The target was a DUF4352 domain-containing protein from Lentzea.

Target sequence: MGYSAEVTLNSVTTATKGGPPIDIKPESGTFVILEITYVGKKGKYPVNPMYWHLITPDGKDIDQIKGNAMLASPADDLEAGDVEAGKTLKGRVALDAKLDPGTKIVVTDVLDKPIGEWVL

Starting minibinder sequence: MFNLKDLIKVSEEVIEETKDPKKKAKFKQLLKKFKEQAKILEKNPELRRRFIRKWAKELESEAGIKVPGAYNV

In silico complex, binder last:
């Protein structure tokens, strides 16, 4: 492939409401907030908050389409775009989900292939 | 400037042409979510801009269609 990047999940926190401008409430009761770093290595690496998934302990796949995640507007809200070689992009992704023991966070590439997995 | 009506129209065309049931379902869910949140997005330009960029990126990566101007909002 003509592009590559290193992806890190720096932290996972929770919130009971979103940020400005509307401070929206999560439908599940909780926003799970992912703090993420991409380091571009080769070419232009595609970045989209939609590539980030929370897998519940019972196997449900939750992405930003669910609930109010796309309106959550956390600080440093991760932008869709590309990260270029030699550049670092940091940001947050909100998911409308509960955070239970055994939860997994999965990131995919543009082809929906898993490229990172973290068990919480 | 690319607007939300244009994005809906492109999305509906992509949904119609998509053969993969999983991809078709994903785009239908995304379009439904947008319609549910449309009034909030109309009133909140930064939320609208970020939504449009996420959606455009999905359409480009899944359907191979470029959505000009989506990244300049």
């Amino acid at each position: 492939m003509g592009y590559s990047a290193e992806v890190t999940l720096n932290s996972v926190t929770t919130a009971t409401k979103g940020g400005p401008p509307i401070d929206i409430k999560p439908e599940s009761g909780t926003f799970v907030i992912l703090e993420i770093t991409y380091v571009g290595k080769k070419g232009k690496y595609p970045v989209n908050p939609m590539y980030w998934h929370l897998i519940t302990p019972d196997g449900k796949d939750i992405d930003q389409i669910k609930g109010n995640a796309m309106l959550a507007s956390p600080a440093d809200d991760l932008e869709a775009g590309d990260v270029e070689a030699g550049k670092t992009l940091k940001g947050r992704v909100a998911l409308d989900a509960k955070l239970d023991p055994g939860t997994k966070i999965v990131v995919t590439d543009v082809l929906d292939k898993p490229i990172g997995e973290w068990v919480l | 400037m690319f607007n939300l009506k244009d994005l809906i129209k492109v999305s509906e065309e992509v949904i119609e042409e998509t053969k993969d049931p999983k991809k078709k379902a994903k785009f239908k869910q995304l379009l439904k979510k947008f319609k549910e949140q449309a009034k909030i997005l109309e009133k909140n330009p930064e939320l609208r801009r970020r939504f449009i960029r996420k959606w455009a990126k999905e359409l480009e990566s899944e359907a191979g269609i470029k959505v000009p101007g989506a990244y300049n909002v």

Every structure and binding outcome described here was computed, with nothing measured by experiment.

## Step 1: positions 37 and 61

Replacing Q to F at position 37 and S to K at position 61 was predicted to boost binding, and this design became the incumbent. On the binder's second helix, Q37 had touched target L71, whereas F37 covered both M70 and L71, a hydrophobic pair suited to an aromatic ring. On the third helix, K61 formed a new salt bridge with target D82. The pose also shifted, so neither replacement could take sole credit.

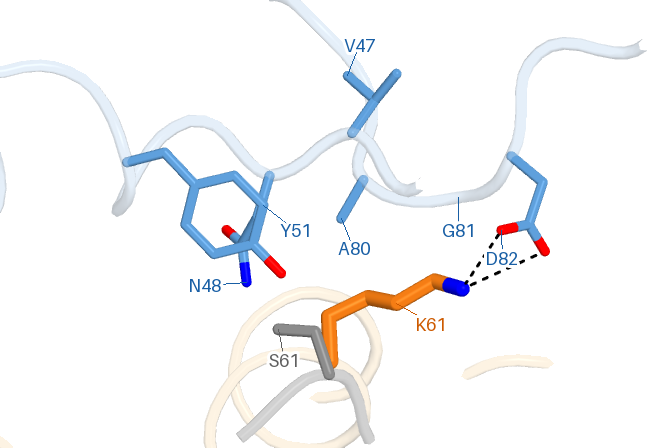
S to K at position 61 near target N48, G81 and D82, with the old binder overlaid on the new pose (old side chain gray, new orange, target residues blue). Here and below, any dashes link polar atoms that lie close in one sampled model; the text counts only contacts that most of the models share.

## Step 2: positions 26, 30 and 53

With K to W at position 26, L to F at position 30 and R to V at position 53, predicted affinity held level, and the incumbent stayed. The new rings reached target M50 and I65, and W26 hydrogen-bonded to target D63, but V53 gave up a salt bridge to target E79. Gains and losses may have canceled.

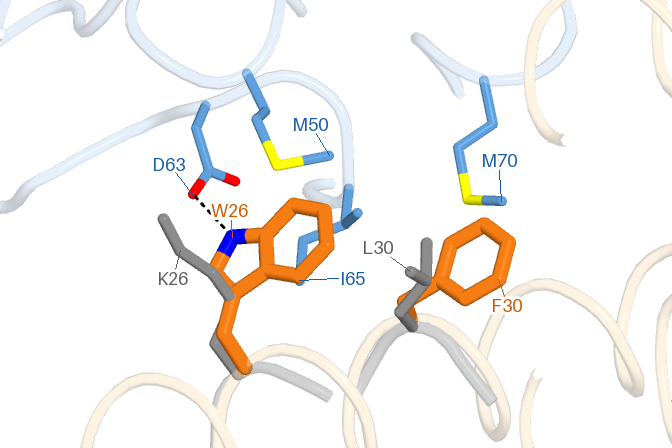
K to W at position 26 and L to F at position 30, with target M50, D63, I65 and M70.

## Step 3: positions 37 and 44

F to L at position 37, paired with N to D at position 44, ranked lower and was dropped. Binder L37 still touched target M70 and L71, while D44, in a loop, settled against target P21. The contacts did not explain the decline, although leucine offers less packing surface than phenylalanine.

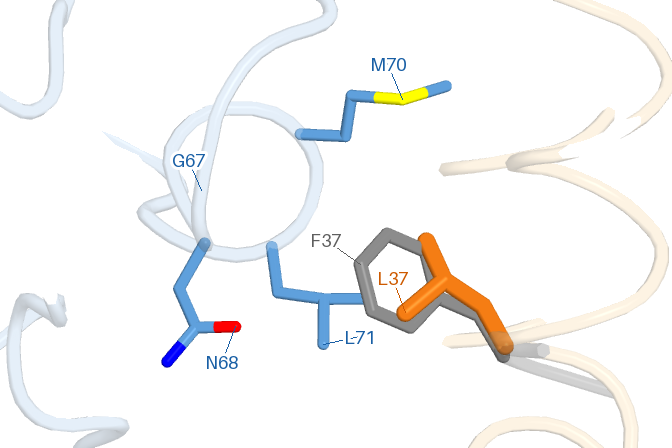
F to L at position 37, beside target M70 and L71.

## Step 4: positions 37 and 57

Predicted affinity fell with F to V at position 37 and K to R at position 57, and neither was kept. The small valine reached only target L71, and in a shifted pose binder K33 and F34 also lost target M70. R57 exchanged a salt bridge with target E79 for one with D82. Poorer coverage of the methionine was a plausible cause.

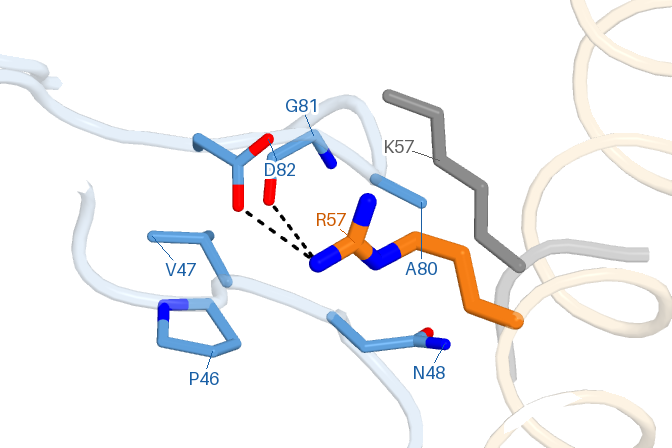
K to R at position 57 near target A80, G81 and D82, with the old binder overlaid on the new pose.

## Step 5: positions 38, 55 and 58

Together, A to K at position 38, W to Y at position 55 and E to Y at position 58 were predicted to be advantageous, giving a new incumbent. Binder Y55 touched fewer residues than tryptophan had, but retained target M70 and hydrogen-bonded to Q64. Y58 lay against target N48 and M50, replacing a charge beside the methionine with a ring. Position 38 made no lasting contact either way. The tyrosines seemed the likelier contributors, though neither was tested alone.

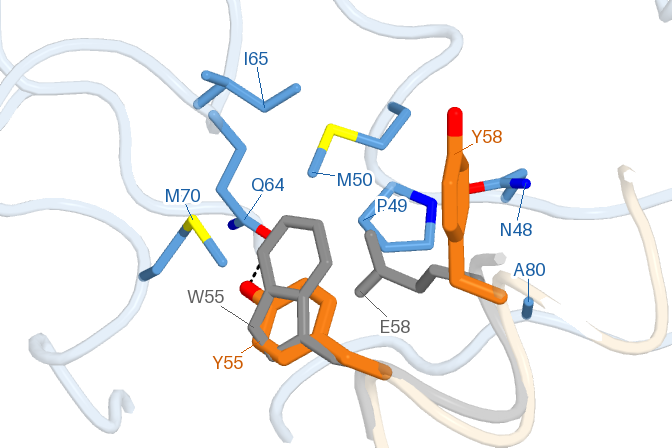
W to Y at position 55 and E to Y at position 58, with target N48, M50, Q64 and M70.

## Step 6: positions 37, 55 and 61

The reversions F to Q at position 37, Y to W at position 55 and K to S at position 61 were predicted to impair binding and were discarded. Binder Q37 hydrogen-bonded to the backbone of target G67 but lost M70. W55 lacked the hydrogen bond to target Q64, and S61 the salt bridge to target D82. Any of these losses could have mattered.

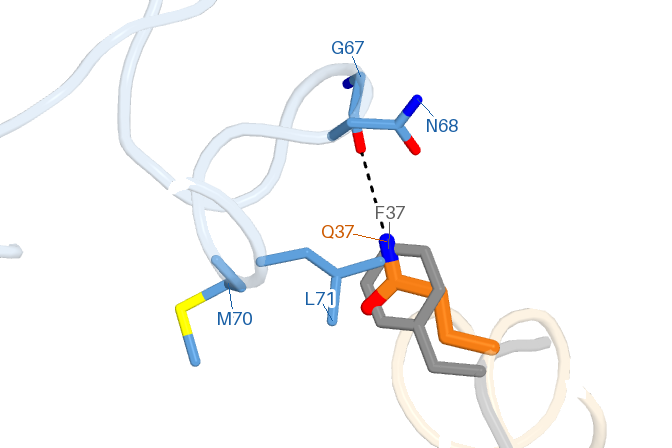
F to Q at position 37, near target G67, M70 and L71.

## Step 7: positions 41 and 54

L to V at position 41 and K to F at position 54 were predicted to be tolerated, leaving the incumbent in place. Binder V41 only grazed target L71, where leucine had packed. F54 traded polar bonds with target Q64 and D77 for packing across P49 and D77 through E79, perhaps an even exchange.

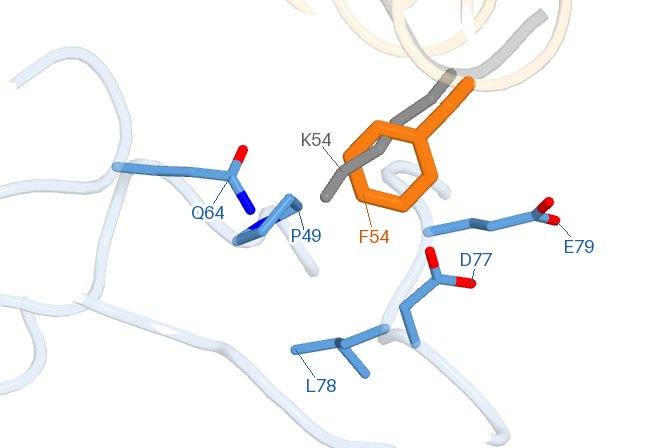
K to F at position 54, among target P49, Q64, D77, L78 and E79.

## Step 8: positions 26, 29 and 62

The ranking barely moved after K to I at position 26, Q to I at position 29 and E to R at position 62, so none was adopted. Binder I26 lost the salt bridge to target D63, while I29 preserved contact with I65. R62 gave up hydrogen bonds to target N48 and Y51 but paired with D112, which may have compensated.

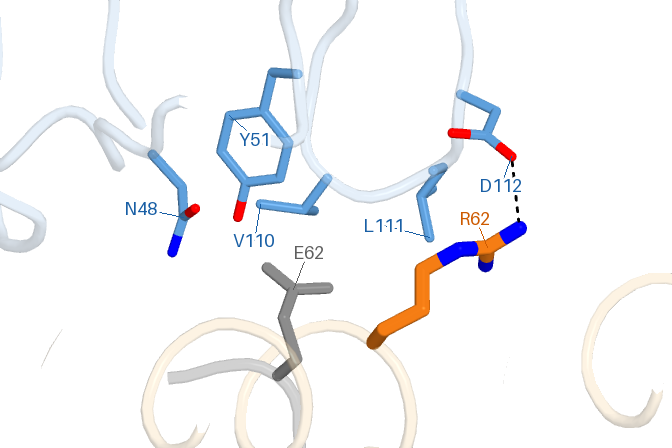
E to R at position 62, with target N48, Y51 and D112.

## Step 9: positions 22, 30 and 62

Predicted affinity fell sharply with K to Y at position 22, L to F at position 30 and E to D at position 62, and the incumbent stood. Binder Y22 reduced a salt bridge with target D112 to a hydrogen bond and packing. F30 kept target M70 but exchanged I65 for M50, and the shorter D62 reached target N48 but not Y51. Since F30 had been tolerated in step 2, the damage probably depended on the accompanying changes.

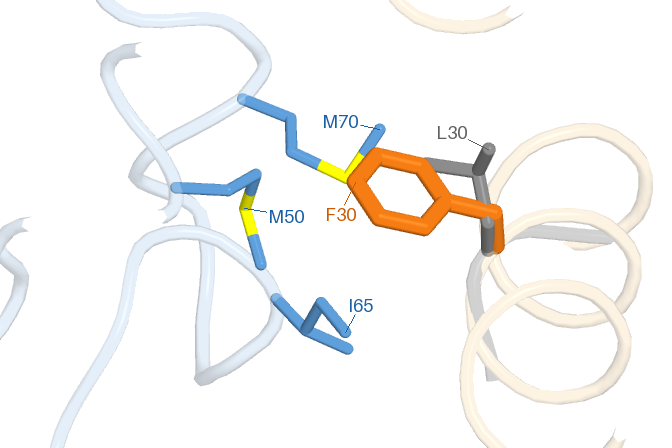
L to F at position 30, beside target M50, I65 and M70.

## Step 10: positions 29, 34 and 61

Combining Q to G at position 29, F to Q at position 34 and K to R at position 61 was predicted to diminish binding, and the set was rejected. Binder G29 scarcely reached target I65, and Q34 lost target M70, while R61 maintained the salt bridge to D82. Reduced hydrophobic packing was a likely cause, and glycine may also have destabilized the helix.

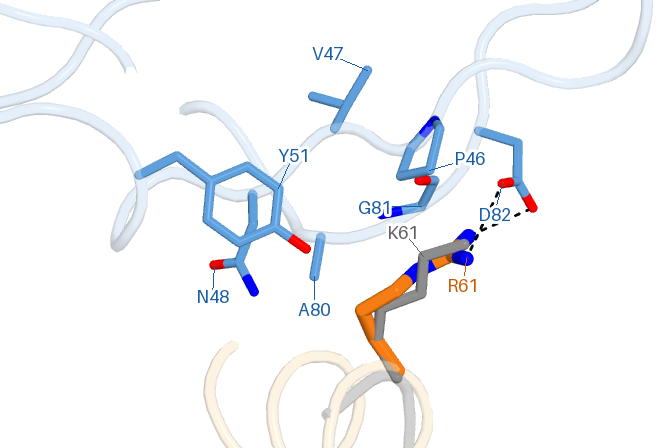
K to R at position 61, near target G81 and D82.

## Step 11: positions 30, 37 and 55

The design with L to F at position 30, F to E at position 37 and Y to F at position 55 ranked far lower and was set aside. Binder F30 added contact with target M50, but E37 lost M70 and placed a charge beside L71. Lacking the hydroxyl, F55 held neither target Q64 nor M70. Binder F34 also left M70, suggesting that packing around this residue had loosened broadly.

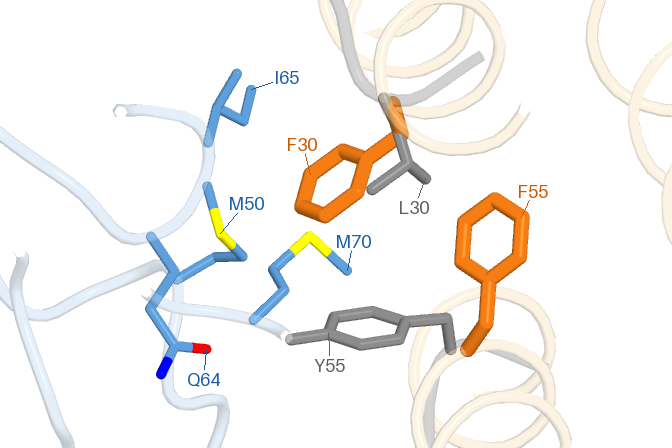
L to F at position 30 and Y to F at position 55, with target M50, Q64, I65 and M70.

## Step 12: positions 26 and 50

K to I at position 26 and R to K at position 50 left predicted binding essentially unchanged and were not retained. Binder I26 again lost the salt bridge to target D63, and K50 lost arginine's hydrogen bond to the backbone of target P20. Neither bond appeared essential.

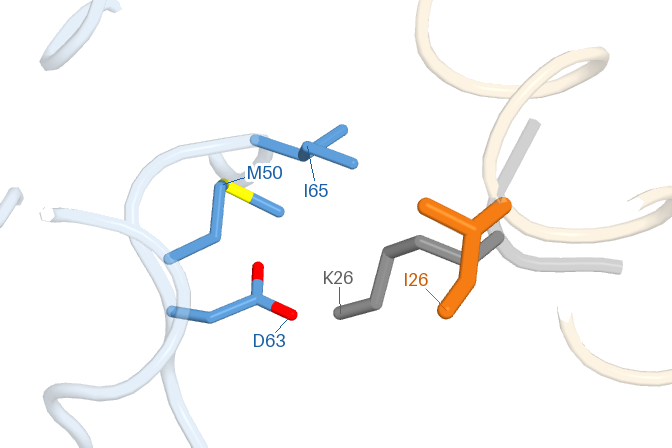
K to I at position 26, near target D63 and I65.

## Step 13: positions 4 and 61

L to I at position 4 and K to S at position 61 were predicted to improve binding, and both entered the incumbent. Position 4, on the first helix, had no steady target contact before or after. S61 surrendered the salt bridge to target D82, while binder R50 gained a hydrogen bond to target S73. These contacts did not clearly explain the gain, but the result suggested that K61 had been dispensable, pointing to F37 in step 1.

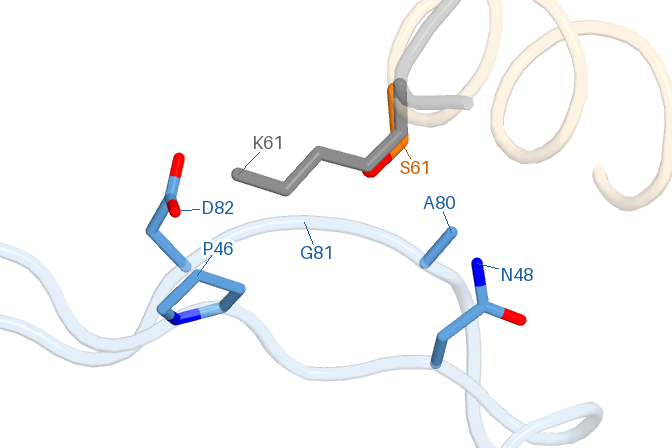
K to S at position 61, near target N48, A80 and D82.

## Step 14: positions 53 and 61

No clear change in ranking followed R to L at position 53 and S to F at position 61, so the incumbent remained. Binder L53 lost the salt bridge to target E79. F61 packed against target P46 and A80 through D82, where serine had made little contact, but the added surface brought no net predicted benefit.

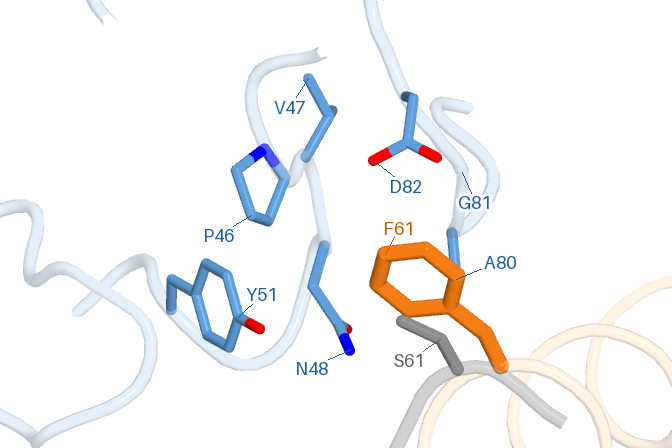
S to F at position 61, with target P46, A80, G81 and D82.

## Step 15: positions 22 and 53

K to Y at position 22 with R to K at position 53 was predicted to be damaging and was not carried forward. Binder K53 preserved the salt bridge to target E79, whereas Y22 again replaced the charge pair with target D112 by a hydrogen bond. Both designs containing Y22 ranked lower, which hinted that lysine suited this acidic neighbor better.

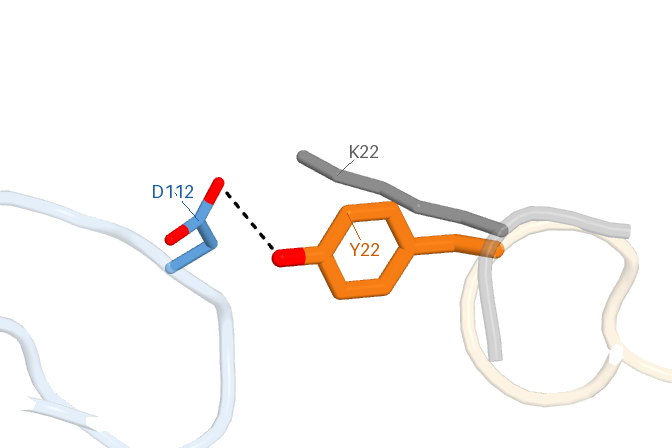
K to Y at position 22, beside target D112.

## Step 16: positions 47 and 53

L to I at position 47 and R to F at position 53 ranked alongside the incumbent without displacing it. Binder I47 packed against target P21 and I22, as leucine had. F53 left target E79 for A80, further evidence that this salt bridge was optional.

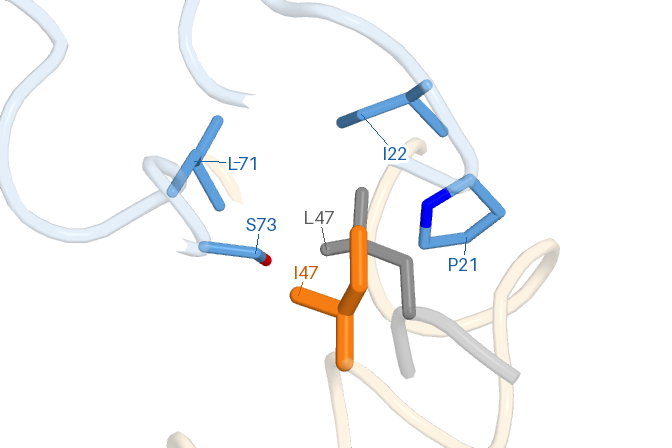
L to I at position 47, with target P21, I22, L71 and S73.

## Step 17: positions 39 and 55

K to E at position 39 and Y to L at position 55 were predicted to diminish binding severely and were rejected. Position 39 had no stable target contact in either form. L55 lost target Q64 and M70, and binder K33, F34 and F37 all lost M70 too. Tyrosine therefore seemed to support the surrounding cluster, although an effect of the charge reversal could not be excluded.

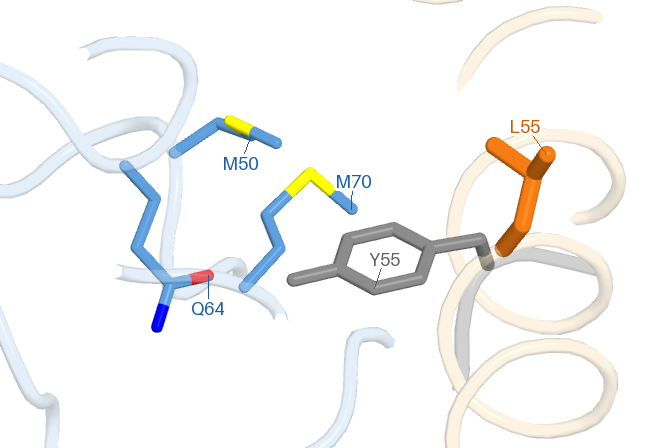
Y to L at position 55, near target M50, Q64 and M70.

## What the predictions favored

The best design came from step 13. It ranked far above the start and had a confidently predicted interface.

Final sequence: MFNIKDLIKVSEEVIEETKDPKKKAKFKQLLKKFKEFKKILEKNPELRRRFIRKYAKYLESEAGIKVPGAYNV

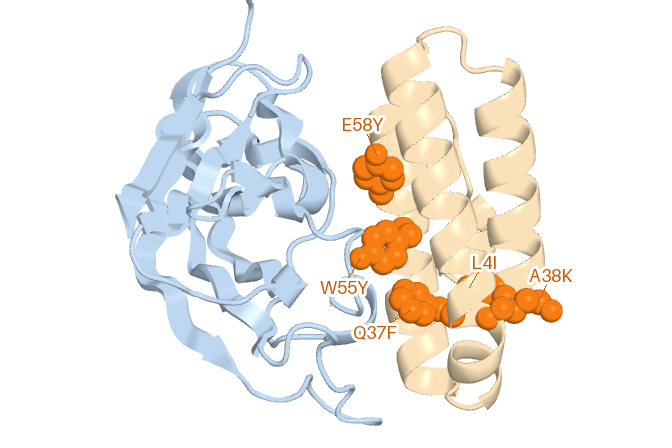
The final complex, with the target pale blue, the binder pale orange and side chains that differ from the start as orange spheres.

The predictions favored hydrophobic coverage of target I65, M70 and L71, supplied by binder L30, F34, F37 and F51. Position 55 did best with tyrosine, which combined packing on target M70 with a hydrogen bond to Q64. The best design also placed an aromatic Y58 against target M50, a branched hydrophobic L47 against P21 and I22, and a positive K22 beside D112.

Binder positions 26, 53 and 61 accepted varied side chains, and their salt bridges appeared expendable. Although replacements were always tested in groups, the predictions argued against smaller or polar residues at position 37, glutamine at 34, glycine at 29, tyrosine at 22 and, especially, phenylalanine or leucine at 55.